# Reading a minibinder interface on an SH3b domain-containing protein

The target is an SH3b domain-containing protein from Microbacterium, possibly a single domain of it. Its site centers on a helix, bordered by strands and loops.

Target sequence: MVPSVPDATTVDPAYQLQANLVVTAYKICTGLNGYRTKLGALPESLTVSDDGRISGPGGTLSVVLPAYMRISYVPNAPDGTAYVTVADSESGMAMSCVKSGEQGWIANN

Starting 63-residue minibinder: NIFAKLNMSEEERRELREIFREIEKAEKGSEEQKRLLFRLMLFLERIFKKNGLSIDDMPDHFQ

Here is the predicted structure of the unmutated complex.
Amino acid sequence: MVPSVPDATTVDPAYQLQANLVVTAYKICTGLNGYRTKLGALPESLTVSDDGRISGPGGTLSVVLPAYMRISYVPNAPDGTAYVTVADSESGMAMSCVKSGEQGWIANN
Amino acid sequence: NIFAKLNMSEEERRELREIFREIEKAEKGSEEQKRLLFRLMLFLERIFKKNGLSIDDMPDHFQ
């Protein structure tokens, strides 16, 4: 049987990894926006527990980091922005998000 | 996979497939791949909203 209209959701594993990375990065960066809104500042540091919980001193983000991903967090770069980079060891891809002014975070590689 | 349950038009399915393929073809770490990953993010946000979903409803990873 051949599908009459190929469905993009019938995808190989590489495309699923692309989606996982993008959604995870998006959730981390929106979670950091929520942290900042609730507590008045971005966290000075982030830690990742064994079960993937991502926490700053004032609380834990709702997103859970998959075991094959790593994050790198720079809260105060020289240009006054904050970066999060999410790296996926299985695909070799990485995506970053950058605080863009007061309006929110934009995920970026 | 999570995309099997989302309501997408034929045009949207074609666009998603194109975005996936372009990311795969792009050089890892290139500026082009960064733009494509961002485009995928915006596309997914739009599709989830169309389906009555929010960021809280997006899976953390395919579970």

Every structure and binding outcome here comes from a prediction model, with nothing measured. Each variant is compared with the parent sequence, the best design up to that point.

## The tail and the target's central helix

Would methionine in place of Ile55 and glutamate in place of Asp56 give a better predicted binder? Ile55 rests on target Tyr26, while Asp56 has no steady partner.

Yes, and this variant becomes the parent sequence. Met55 spans target Val23 and Tyr26, and Glu56 packs against and hydrogen-bonds to target Thr30. Longer reach probably helps, though neither mutation is tested alone.

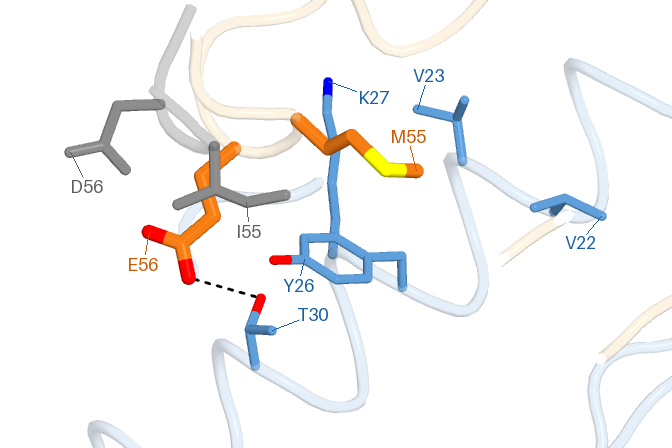
Methionine at 55 and glutamate at 56 near target Val23, Tyr26 and Thr30, with old side chains gray, new ones orange and target residues blue. Only one of the repeated predictions is pictured each time, with dashes for its possible hydrogen bonds; the description keeps to bonds found in a majority of the models.

Is predicted binding weaker or stronger with phenylalanine in place of Leu44 and valine in place of Asp60? Leu44 grazes target Val22, and Asp60 forms a salt bridge with target Lys27.

Neither, so the parent stays. Phe44 meets target Ala19 and Val22, and Val60 meets target Val23 and Lys27. Added packing may offset losing the salt bridge and binder Glu24's hydrogen bond to target Tyr15.

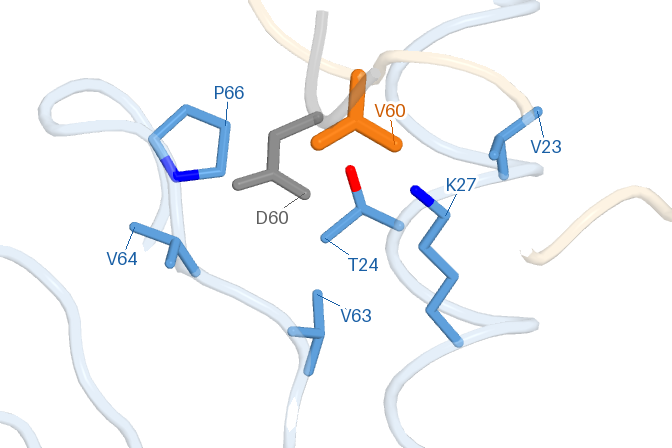
Valine at 60 near target Val23 and Lys27.

Where does the model place tyrosine in place of Phe20, with histidine in place of Phe62, relative to the parent? Phe20 lies against target Tyr15 and Gln18, its backbone hydrogen-bonding to the latter. Phe62 touches target Gln16.

About level. Tyr20 keeps the packing without the backbone bond, and His62 finds no steady partner. Preserving an aromatic ring at 20 may be enough.

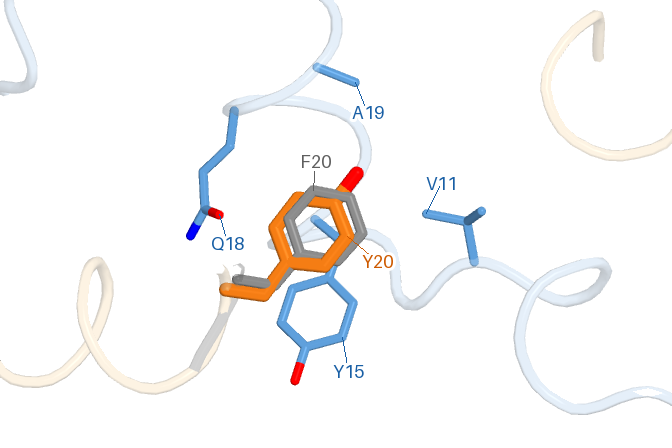
Tyrosine at 20 beside target Tyr15 and Gln18.

## The helical face and its flanks

Would glutamine in place of Phe38 and leucine in place of Phe62 improve predicted binding? Phe38 covers target Met95 and Ala107, and Phe62 touches target Gln16.

No, it is about equivalent. Gln38 hydrogen-bonds to the backbone of target Ser96. Leu62 contacts target Ala19 and Asn20, with a backbone bond to the latter. A polar bond to the strand may compensate for lost ring packing.

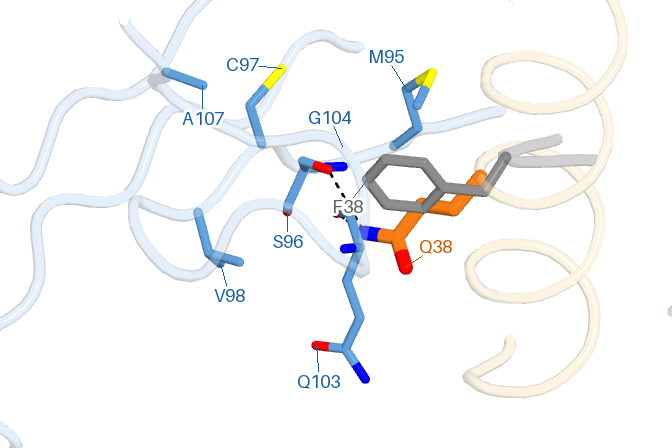
Glutamine at 38 near target Met95, Ser96 and Ala107.

Weaker or stronger in the model: methionine in place of Gln33, with isoleucine in place of Leu44? Gln33 leans on target Met93, and Leu44 brushes target Val22.

Weaker. Met33 keeps the same partner, Ile44 meets target Val23, and binder Leu37 loses target Leu21. Isoleucine branches near the backbone and may unsettle the helix's fit, but Met33 could also be responsible.

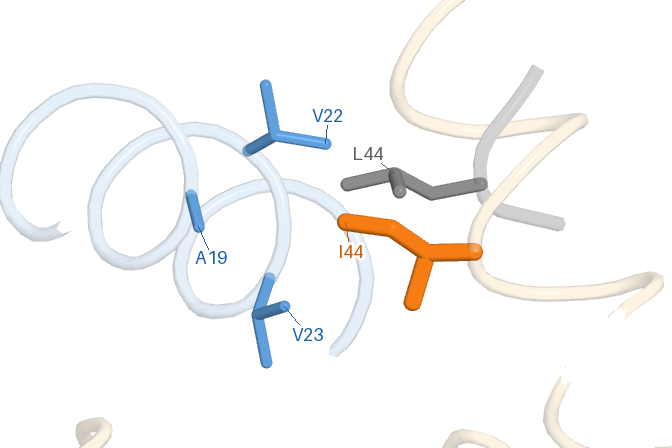
Isoleucine at 44 near target Ala19, Val22 and Val23.

Where does the prediction put a variant with serine in place of Asp60 and glutamate in place of Phe62? The originals pair with target Lys27 and touch target Gln16, respectively.

On par with the parent. Ser60 only skims target Lys27, Glu62 has no lasting contact, and binder Glu56 gains target Tyr26. Both the salt bridge and the terminal ring look dispensable.

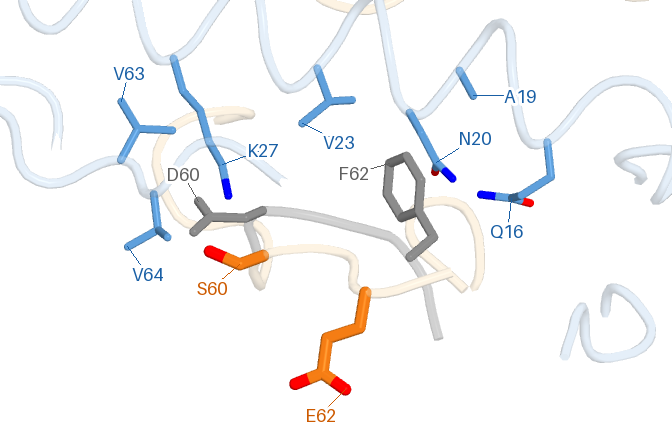
Serine at 60 and glutamate at 62 near target Gln16, Asn20 and Lys27.

Would isoleucine in place of Phe20 and leucine in place of Phe38 make a better predicted binder? The first ring sits on target Tyr15 and Gln18, the second on target Met95 and Ala107.

No, a far worse one. Both replacements keep those neighbors, and Leu38 adds target Ile106. However, position 20 loses its backbone bond, and binder Glu24 leaves target Tyr15. Those hydrogen bonds also vanished harmlessly with Tyr20, so the missing ring surface is a likelier cause.

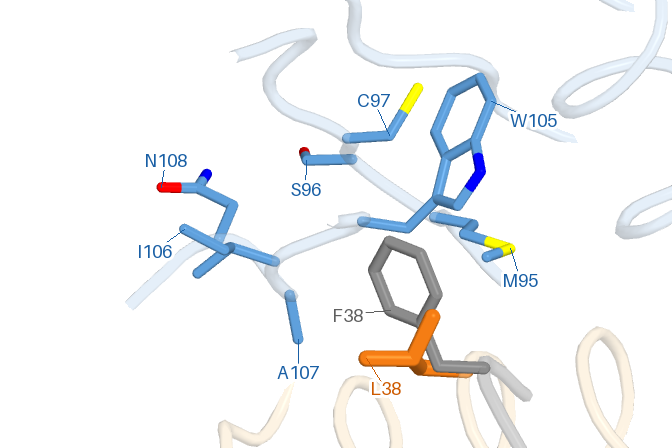
Leucine at 38 near target Met95, Ile106 and Ala107.

Is modelled binding weaker or stronger with arginine in place of both Glu56 and Asp60? Glu56 hydrogen-bonds to target Thr30, and Asp60 pairs with target Lys27.

Far weaker, and the model cannot place the binder reliably. Since neutral residues are tolerated at 60, the likely trouble is positive charge near target Lys27, loss of Glu56's contacts, or both.

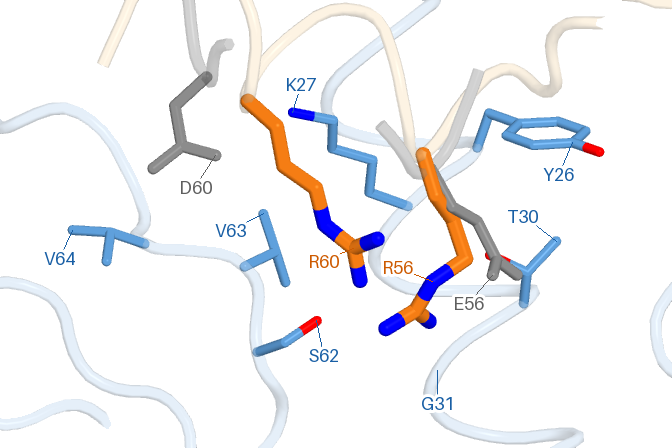
Arginines at 56 and 60, laid onto the parent's pose near target Lys27 and Thr30.

## The second helix and the target's hydrophobic patch

Where does threonine in place of Leu37, with valine in place of Leu42, land in the predictions? Leu37 nestles against target Leu21, Val22 and Met95, while Leu42 has no steady target contact.

Level with the parent. Thr37 meets target Met93, and Val42 stays uninvolved. Binder Ile23 gains target Met93, while binder Lys28 and Gln33 bond to the backbone of target Glu90 and Ser91, respectively. These gains may balance the lost packing.

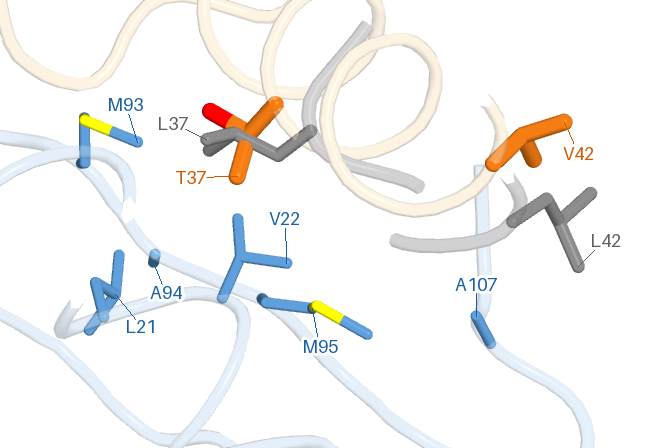
Threonine at 37 and valine at 42, with target Leu21, Val22, Met93 and Met95.

Would glutamine in place of Met41 and serine in place of Asp60 give a better predicted binder? Met41 fits among target Val22, Tyr26 and Met95, and Asp60 pairs with target Lys27.

Yes, and both mutations enter the parent sequence. Gln41 keeps that packing and adds a hydrogen bond to target Val22's backbone, while Ser60 meets target Pro66. Glutamine's similar length and polar tip plausibly explain the gain. Ser60 brought none earlier, though it was paired with Glu62, so the credit remains uncertain.

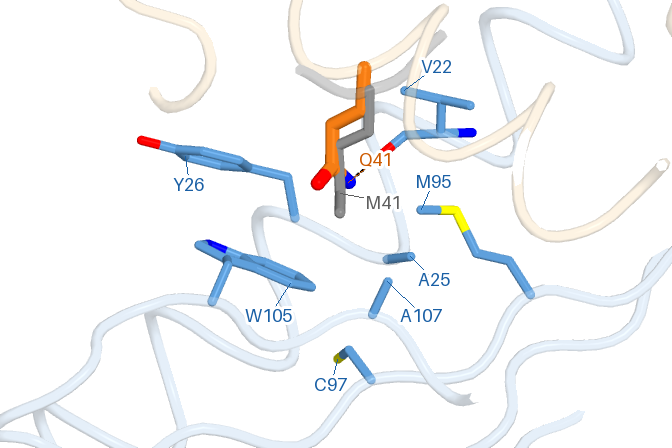
Glutamine at 41 among target Val22, Tyr26 and Met95.

Weaker or stronger by prediction: serine in place of Phe38, with asparagine in place of Gln41? Phe38 covers target Met95 and Ala107. Gln41 contacts target Val22, Tyr26 and Met95 and bonds to Val22's backbone.

Much weaker, with no trustworthy arrangement of the complex. Both replacements are shorter, which probably leaves the patch around target Met95 underfilled.

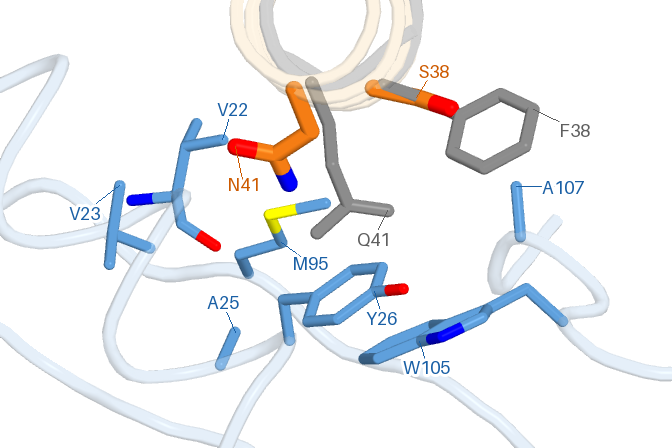
Serine at 38 and asparagine at 41, overlaid on the parent's pose near target Val22, Tyr26 and Met95.

Where does the model rank lysine in place of Glu24, with isoleucine in place of Glu45? These glutamates pack against and hydrogen-bond to target Tyr15 and Tyr26, respectively.

Far below the parent, without a dependable pose. Neither replacement can accept a side-chain hydrogen bond from tyrosine. Earlier variants tolerated losing the Tyr15 bond, so the Tyr26 bond or the added positive charge may matter more.

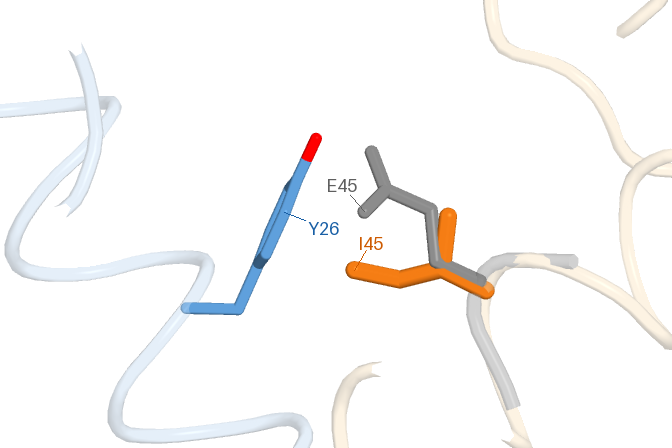
Isoleucine at 45, laid onto the parent's pose beside target Tyr26.

## The chain ends and the bordering loops

Would histidine in place of Asn1 and methionine in place of Gln33 improve predicted binding? Asn1 lightly touches target Thr9, Thr10 and Val11, and Gln33 rests on target Met93.

No, it is far worse. The binder shifts, His1 grazes target Gln16, Met33 stays on target Met93, and binder Glu56 loses target Tyr26. Met33 has now appeared in two poorer variants, but the contacts do not explain so large a drop.

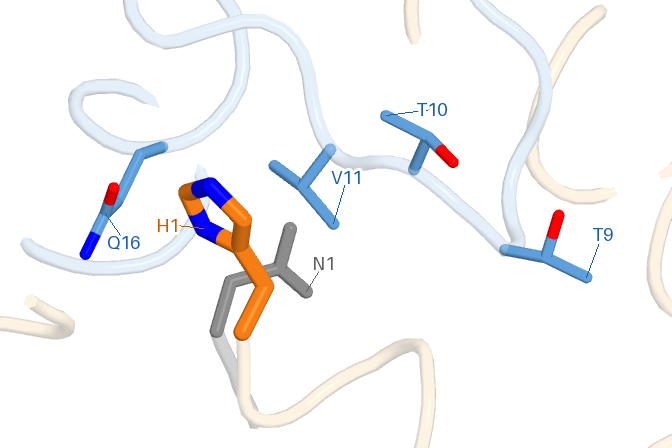
Histidine at 1 near target Thr9, Thr10, Val11 and Gln16.

Is computed binding weaker or stronger with phenylalanine in place of Asn1 and valine in place of Leu37? Asn1 skims target Thr9 through Val11, and Leu37 contacts target Leu21, Val22, Met93 and Met95.

Far weaker, and no reliable pose emerges. Similarly sized threonine was tolerated at 37, albeit in an earlier parent. With the histidine result, this suggests, without proving, that a ring suits position 1 poorly.

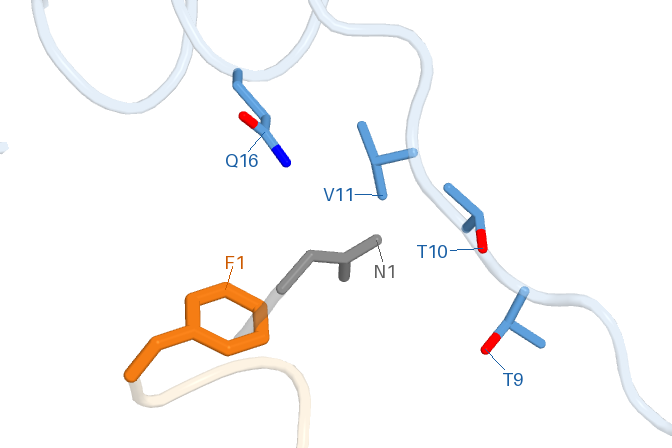
Phenylalanine at 1, overlaid on the parent's pose near target Thr9, Thr10 and Val11.

Where does the prediction place arginine in place of Lys28, with phenylalanine in place of Lys34? Lys28 bonds to target Ser91's backbone, and Lys34 just reaches target Ala94.

Below the parent. Arg28 keeps the bond and adds target Met93, while Phe34 settles on target Ala94 and Asn108. These added contacts leave the decline unexplained.

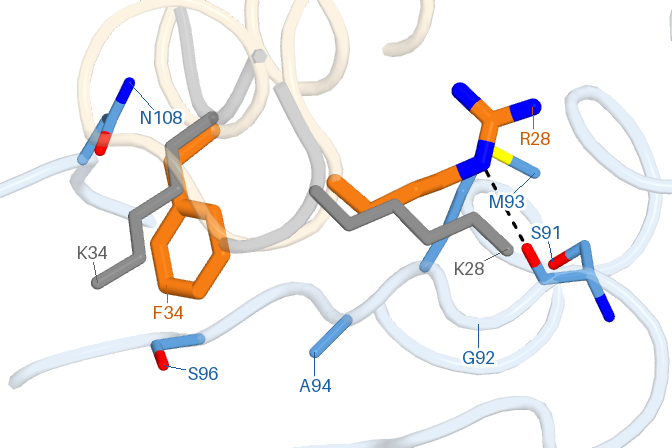
Arginine at 28 and phenylalanine at 34 near target Ser91, Met93, Ala94 and Asn108.

Would glutamine in place of Lys34 and arginine in place of Phe62 give a better predicted binder? Lys34 brushes target Ala94. In this parent, Phe62 contacts target Ala19, Asn20 and Val23, with a backbone bond to Asn20.

Yes, and this variant becomes the parent sequence. The pose shifts, and Arg62 hydrogen-bonds to the backbone of target Asp50 and Leu65. It also packs against target Asp51, Gly52 and Ala67, bonding backbone to backbone with Ala67. Gln34 makes only glancing contacts. Arginine's reach and multiple hydrogen-bond donors probably suit these acidic surroundings, though its effect is not isolated.

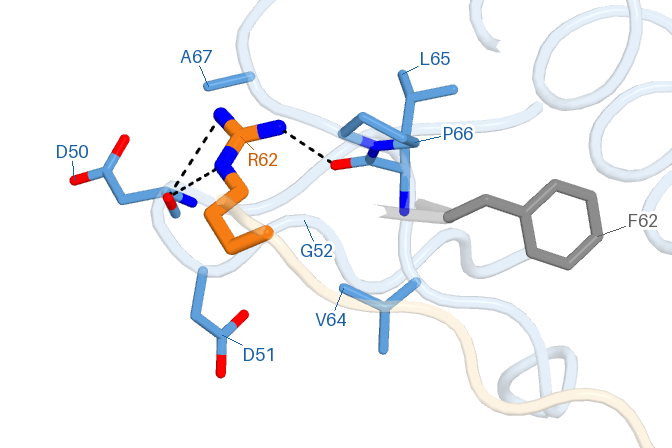
Arginine at 62 near target Asp50, Asp51, Leu65 and Ala67, with the old binder laid onto the new pose.

Weaker or stronger in the model: isoleucine in place of Met8, with glutamine in place of Ile23? Met8 grazes target Thr10, and Ile23 rests against target Gln18.

Weaker, so the parent stays. Ile8 still grazes target Thr10, and Gln23 touches target Gln18 and Met93. Although binder Ile2 gains contacts, binder Phe20 loses its bond to target Gln18, Leu37 leaves target Val22, and Gln41 loses its bond there. The central fit appears to loosen.

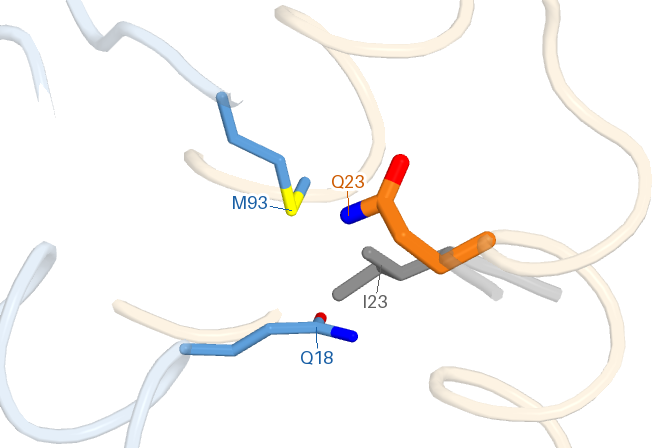
Glutamine at 23 beside target Gln18 and Met93.

## What the target favors

The best design carries Gln34, Gln41, Met55, Glu56, Ser60 and Arg62. It is predicted to bind far better than the start, with a confidently modelled interface.

Final sequence: NIFAKLNMSEEERRELREIFREIEKAEKGSEEQQRLLFRLQLFLERIFKKNGLSMEDMPSHRQ

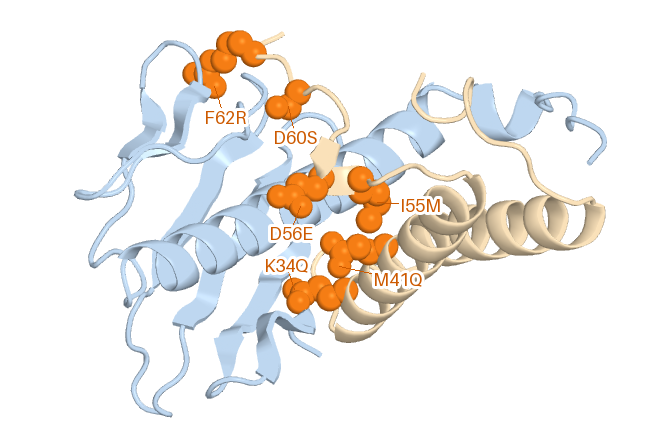
The final complex, with the target pale blue, the binder pale orange and side chains changed from the start as orange spheres.

The predictions favor an aromatic residue at binder position 20 against target Tyr15 and Gln18, supported by Ile23. Binder Leu37, Phe38 and Leu40 cover the surface around target Val22 and Met95, although threonine at 37 and glutamine at 38 are tolerated. Position 41 suits glutamine, which both packs and bonds to the target backbone, and Glu45 supplies an acceptor for target Tyr26.

In the binder's tail, the predictions favor long side chains at 55 and 56, reaching target Tyr26 and Thr30, a small polar residue at 60, and arginine at 62.

They disfavor replacing both rings at 20 and 38 with aliphatic residues, shortening 38 and 41 together, removing both glutamates at 24 and 45, and placing two arginines near target Lys27. Rings at position 1 and methionine at 33 also accompany poorer predictions. Because every variant combines mutations, preferences at single positions remain inferences.